The starting design was a nanobody (VHH) directed at a DUF7668 domain-containing protein from Pseudoalteromonas.

Target sequence: MKEKVSVVKDEYHQQKIPSIWRKTFEQIIESFVNQDYNLNEAIDSVGSISDSLASYIKENIEEFDETLVSLPQETWDTSVCQWMESYWEVLIDLYTLESGLCDLVLSIRVYERSESYYFEVQSLHIP

Starting nanobody sequence: QVQLQESGGGLVQAGGSLTLSCAVSGLTSSNGVVGWFRQAPGKEREFVAAINLRVGFKYYTDSVKGRFTISRDNAKNTVFLQMNSLKPEDTAVYYCAAAIIRRWYIPNLEKEFEYWGQGTQVTVSS

Backbone model:
């Protein structure tokens, strides 16, 4: 196994995305690639997405007018999180076929539960 | 037009606390970072701390970690620097500064600041 990024509660530094969360973020983006903006196919430990947020995400992707692709390993070099006292704010850089790294970002909050993590999609937008 | 106005400077004894405020206007639709630099007599201006207004990401120089806290009001255009456990070497003119960014990872954030306030004096006596 190559280098692992651990979960860190450090309100003073931005951190790389913990290795144990990366599959969950990949699954979220794969759902959006397949145009499942509500996460109708449930993802373990990920909260549901309301119809209003799903519509917002869909509109932002469609207005960007490029083809969203599965998260490549390169995203872990630039995506960041930071501990905010009771949750992590997470921003994942997104990729399209046309541009590679593009201006769209996935915004997620991660909460610690007693035995695991809980993920809530906040937005997908251009910063 | 981006405008920055500092307040809250003053004289304080070592070990004491002080809160600086920066009122920000003209930045509401931008992905803005607002922060603080300081310049002590005879020294170059140095970065202290900054906060991203949209997502709340925070940046600190090593010498102030654990002592200074940067924050923002949620719906307002005000950034705060809470300074605790103040030392005489914290004496400086503190400047509010702002940057408009397009990426979240910025290796040299300190070099992105384009907008500056007029400064407020902080003096820490022993």
């Amino acid at each position: 196994m190559k280098e692992k990024v651990s979960v860190v509660k450090d309100e003073y530094h931005q951190q790389k995305i913990p290795s144990i969360w990366r599959k969950t973020f990949e699954q979220i983006i794969e759902s959006f690639v397949n145009q499942d903006y509500n996460l109708n196919e449930a993802i373990d430990s990920v909260g549901s997405i309301s119809d209003s947020l799903a519509s917002y995400i869909k509109e932002n992707i469609e207005e960007f007018d490029e083809t969203l692709v599965s998260l490549p390993q390169e995203t872990w070099d630039t995506s960041v999180c930071q501990w905010m006292e009771s949750y992590w704010e997470v921003l994942i850089d997104l990729y399209t076929l046309e541009s590679g790294l593009c201006d769209l970002v996935l915004s997620i909050r991660v909460y610690e539960r007693s035995e695991s993590y809980y993920f809530e999609v906040q937005s997908l937008h251009i910063p | 037009q981006v405008q920055l106005q500092e307040s809250g400077g003053g004289l304080v004894q070592a070990g004491g606390s002080l809160t600086l405020s920066c009122a920000v206007s003209g930045l509401t639709s931008s992905n803005g970072v607002v922060g603080w630099f300081r310049q002590a007599p005879g020294k170059e201006r140095e970065f202290v701390a900054a906060i991203n207004l949209r997502v709340g990401f925070k940046y600190y120089t090593d010498s102030v970690k654990g002592r200074f806290t940067i924050s923002r009001d949620n719906a307002k255009n005000t950034v705060f620097l809470q300074m605790n456990s103040l030392k005489p070497e914290d004496t400086a003119v503190y400047y509010c500064a702002a940057a408009i960014i397009r990426r979240w990872y910025i290796p040299n954030l300190e070099k992105e600041f384009e907008y500056w306030g007029q400064g407020t004096q902080v003096t820490v006596s022993s």

Nothing was tested at the bench, so all structures and effects on binding are a model's predictions. Residues are numbered sequentially along each chain, not by an antibody scheme.

In CDR2, F57 lay across target Q14, V80, C81, Q82, M84, E89 and L91. Beside it, V55 touched target L91, R54 touched target H125, K58 made a backbone hydrogen bond to target Q82, and Y59 hydrogen-bonded to target Q14. Framework residues Y60 and K65 met the target loop carrying Y12 and H13. In CDR3, R103 formed salt bridges with target D93 and D103, while W104 rested on target L91, V105 and P127. CDR1 reached that proline through N31.

The first design combined K to I at position 58 with W to H at position 104, and predicted recognition of the target was poorer than in the starting design. The complex could not be modelled reliably, leaving the fate of the bond to target Q82 and of the tryptophan's packing unknown. Neither substitution could be blamed individually.

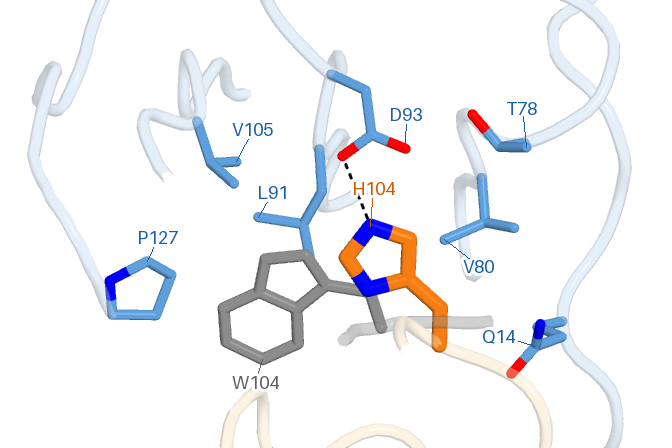
W to H at position 104 near target L91, V105 and P127, with the old side chain gray, the new one orange and target residues blue. In every panel, a dashed line is a polar contact in that particular model; the text follows the consensus of the predictions, so the two can differ.

After W to H at position 104 and Y to V at position 105, the binder showed a predicted gain in affinity and became the incumbent, the best design so far. H104 kept target L91 and V105, exchanged P127 for V80, and hydrogen-bonded to target D93 and, through the backbone, Q14. Histidine's smaller, polar ring plausibly suited a hydrophobic patch bordered by an acid. Position 105 stayed peripheral, but binder Y60 and I106 gained backbone bonds to target Y12 and Q14. Meanwhile, Y59 shifted from target Q14 to H13, and R103 lost target D103. The credit belonged to the pair.

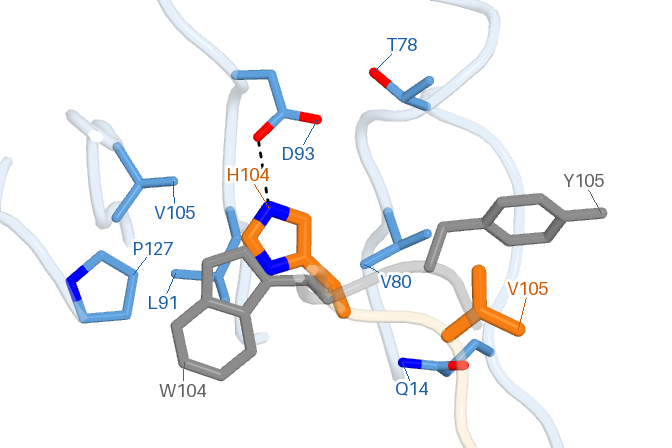
W to H at position 104 and Y to V at position 105, with target Q14, V80, L91 and D93.

For R to K at position 103 with V to S at position 105, the computed verdict was detrimental. Lysine preserved the arginine's salt bridge to target D93 and its bond to the backbone of target C102, but not its packing on L101. Serine, like valine, only grazed target Q14, yet neighbouring I106 lost its backbone bond there. Subtle changes in the seating of CDR3 may have been responsible.

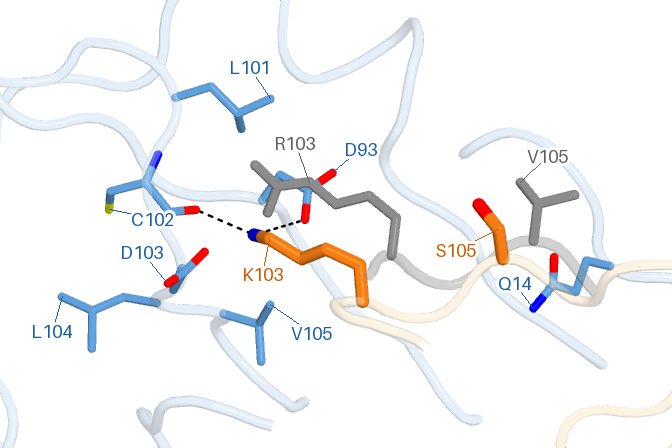
R to K at position 103 and V to S at position 105, with target Q14, D93, L101 and C102.

Once Y to D at position 59, R to W at position 103 and H to Y at position 104 were in the sequence, predicted affinity was lower. D59 and binder D62 gained hydrogen bonds to target H13. However, W103 merely leaned on target T78 and L101, and Y104 traded target V80 for P127 while losing the bond to D93. Both positions had let go of target D93, a plausible cost.

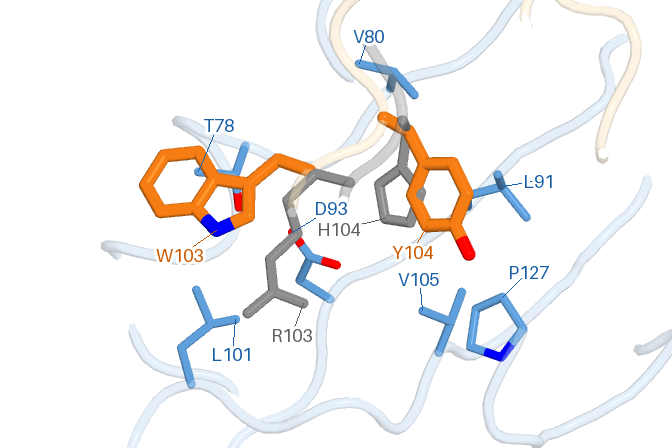
H to Y at position 104 and R to W at position 103, with target V80, L91, D93 and L101.

With F to E at position 57 and Y to A at position 59, modelled recognition was far poorer than in the incumbent, and no dependable pose emerged. Alanine removed the ring that had touched target H13. The likelier culprit was glutamate, which replaced a broadly packed aromatic ring with a negative charge at a site containing greasy target residues and the acidic E89.

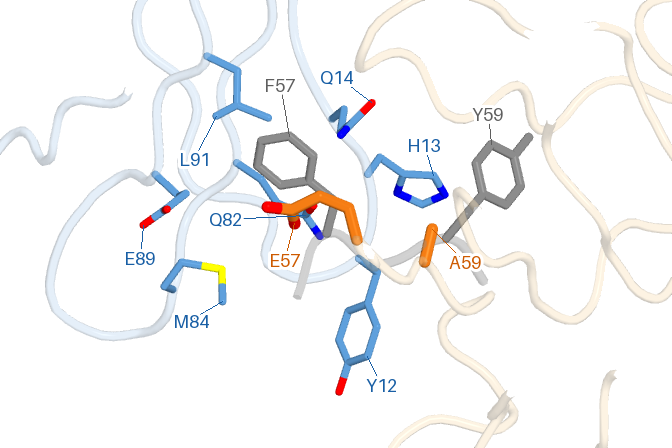
F to E at position 57 and Y to A at position 59, with target H13, Q82, M84, E89 and L91.

After Y to R at position 59 alone, the binder showed a predicted gain in affinity, and this design became the incumbent. Tyrosine had packed against target H13, whereas arginine only brushed Y12, so the contacts did not explain the improvement. A positive charge near this acid-rich target may have helped, though no salt bridge appeared.

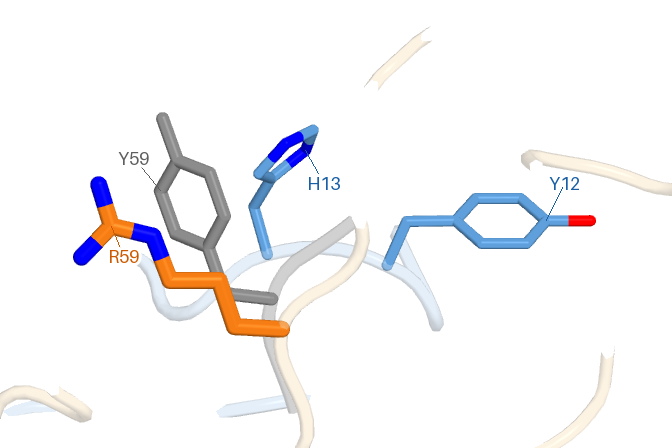
Y to R at position 59, with target Y12 and H13.

For K to I at position 58 alone, the computed verdict was strongly detrimental. The backbone bond to target Q82 survived, and isoleucine even added contact with target E11, so no lost contact accounted for the drop. Perhaps lysine's charge suited that acidic neighbour, or a branched side chain sat poorly in this part of CDR2.

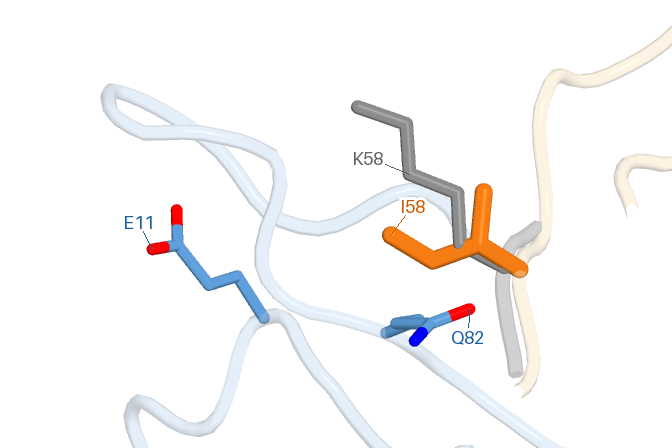
K to I at position 58, with target E11 and Q82.

Once R to Q at position 102 was in the sequence, predicted affinity was essentially unchanged, and the incumbent stayed. R102 had formed a salt bridge with target D103, while glutamine found no lasting partner, and binder N31 also slipped off target P127. That bridge seemed dispensable here, as can happen when water competes well for both charges.

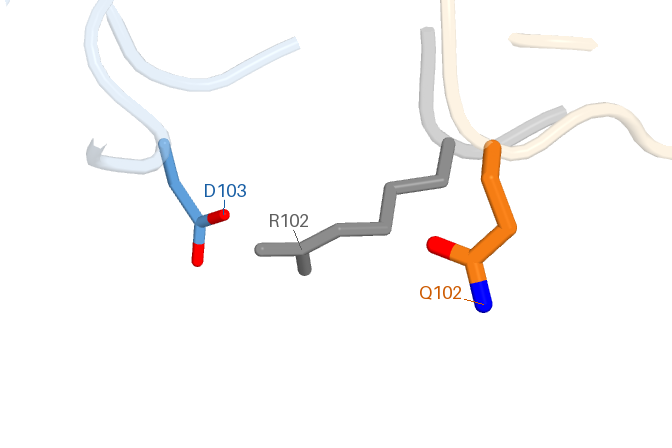
R to Q at position 102, with target D103.

In the design with N to K at position 31, K to I at position 58 and N to L at position 108, predicted recognition was far poorer. There was no trustworthy pose to inspect. N31 had touched target P127 and N108 had lacked a stable contact, but the isoleucine, already harmful alone, could have sufficed to explain the loss.

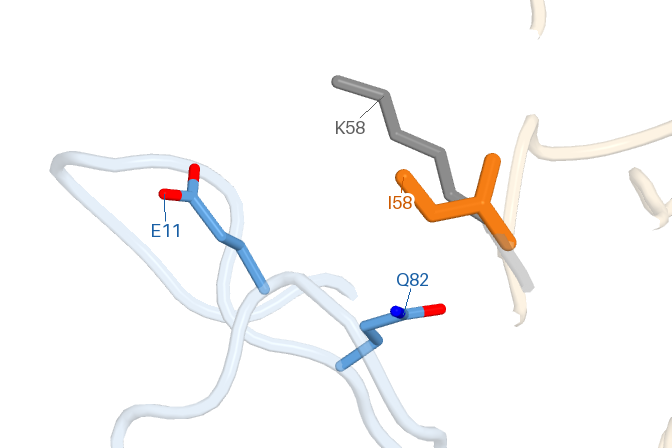
K to I at position 58, with target E11 and Q82.

After K to I at position 58 and K to E at position 111, the binder showed a large predicted loss in affinity. The backbone bond to target Q82 again persisted, and position 111 engaged the target with neither side chain. The result resembled that of isoleucine alone, so it revealed little about the charge reversal.

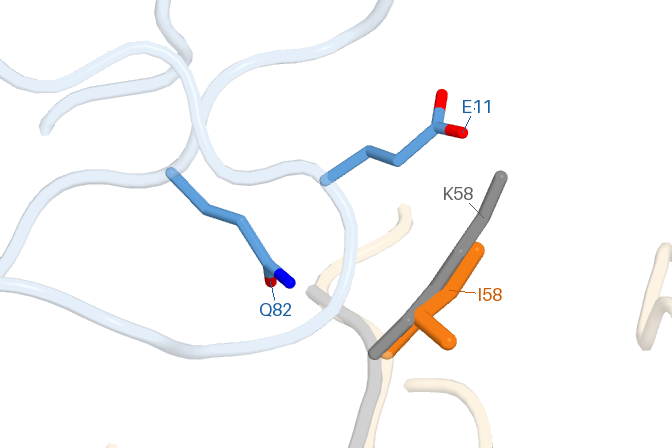
K to I at position 58, this time from the design also altered at position 111, with target E11 and Q82.

For N to L at position 31, G to L at position 56 and I to S at position 106, the computed verdict was strongly detrimental. The binder could not be placed with confidence. Previously, N31 had met target P127, G56 had skimmed target M84, and I106 had made a backbone bond to target Q14. Glycine permits tight turns that other residues resist, so leucine may have strained CDR2, although its effect was not isolated.

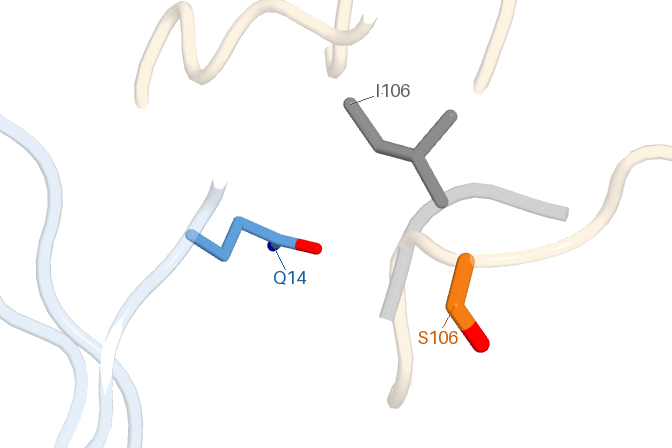
I to S at position 106 near target Q14, with the variant laid onto the earlier design's pose.

Once N to K at position 31 was introduced alone, predicted affinity was about level with the incumbent's, and the substitution was not kept. Lysine made only glancing contact with target P127, but binder S30 and R54 took up packing there, which may have compensated. R102 lost its bridge to target D103, again without evident cost.

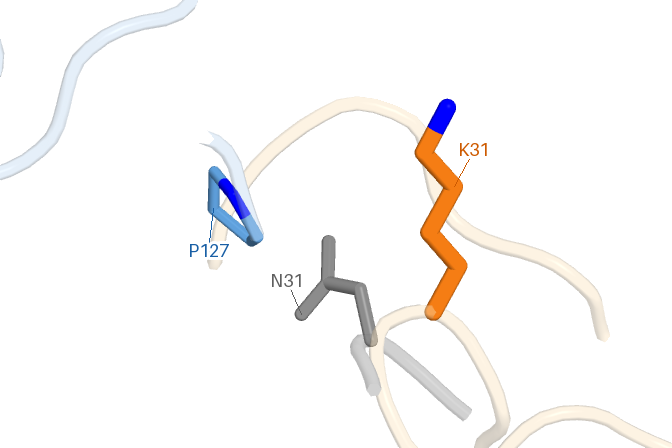
N to K at position 31, with target P127.

With G to E at position 56, R to L at position 102 and I to V at position 106, modelled recognition was far poorer. E56 still only skimmed target M84, and V106 kept the backbone bond to target Q14. L102 gave up the bridge to target D103, but that loss had been tolerated before. The contacts thus explained little, leaving the glycine's removal as one suspect.

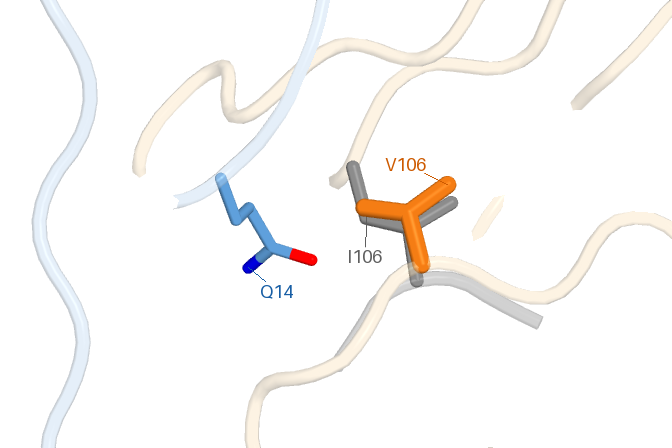
I to V at position 106, with target Q14.

After V to T at position 55, G to D at position 56 and R to N at position 59, the binder showed a predicted loss in affinity. T55 kept target L91 but lost E89, and D56 had no steady partner. N59 bonded to the backbone of target Q14 and binder D62 to target H13. R54 gained target P127 but lost its hydrogen bond to H125, while binder N31 and K65 came off target P127 and H13. The new bonds apparently did not offset disturbing CDR2 and removing the helpful arginine.

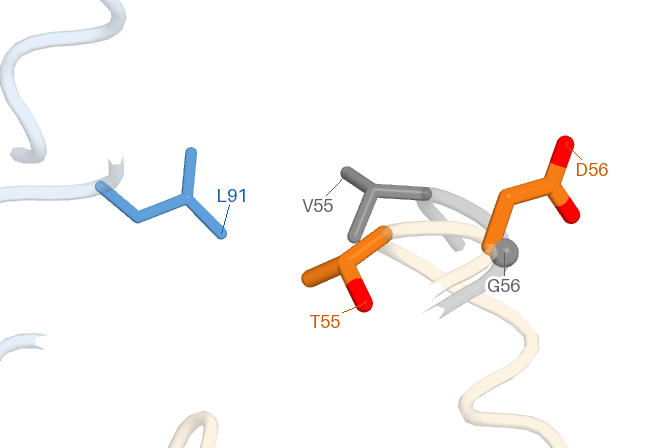
V to T at position 55 and G to D at position 56 near target L91, with the old binder laid onto the new pose.

For N to D at position 31, R to E at position 54 and R to S at position 103, the computed verdict was beneficial, and all were carried forward. D31 stayed on target P127. E54 kept a hydrogen bond to target H125, a suitable partner for a carboxylate, and packed against target L91 and P127. S103 made no stable contact, but R102 took over the salt bridge to target D93 and the bond to the C102 backbone while retaining D103. H104 lost some packing on target D93 but kept its hydrogen bond. The handover probably made R103 expendable, though no single substitution could be credited.

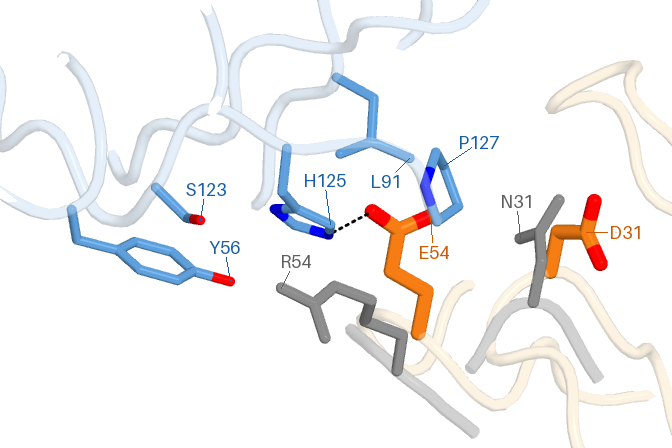
R to E at position 54 and N to D at position 31, with target L91, H125 and P127.

That design was the best overall, with a confidently modelled interface and predicted binding far better than at the start.

Final nanobody sequence: QVQLQESGGGLVQAGGSLTLSCAVSGLTSSDGVVGWFRQAPGKEREFVAAINLEVGFKRYTDSVKGRFTISRDNAKNTVFLQMNSLKPEDTAVYYCAAAIIRSHVIPNLEKEFEYWGQGTQVTVSS

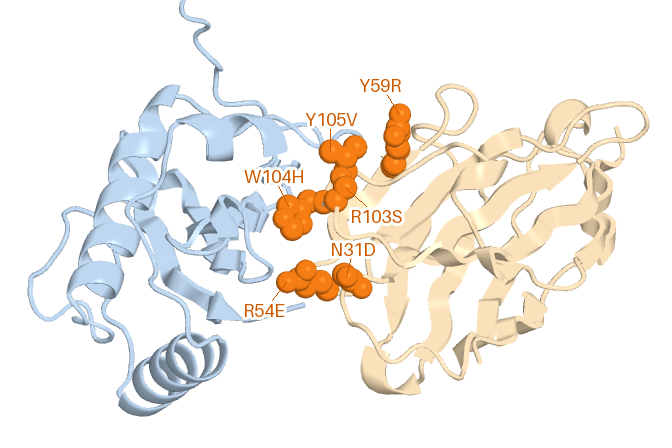
The whole final complex, with the target pale blue, the binder pale orange and side chains that differ from the start as orange spheres.

The predictions favored an aromatic F57 on the target surface around V80, M84 and L91, supported by hydrophobic V55, and a compact, hydrogen-bonding H104 between that patch and target D93. They favored a CDR3 arginine reaching D93, from position 103 or 102, and backbone bonds from binder K58 to target Q82 and from H104 and I106 to target Q14. At the edges, Y60 and K65 covered target Y12 and H13, arginine was preferred to tyrosine at position 59, and acidic D31 and E54 fitted near target P127 and H125.

The clearest thing to avoid was isoleucine in place of K58. Replacing G56, putting an acid at position 57, or placing large aromatics at both 103 and 104 also went with weaker predicted binding, although each was tried only alongside other substitutions.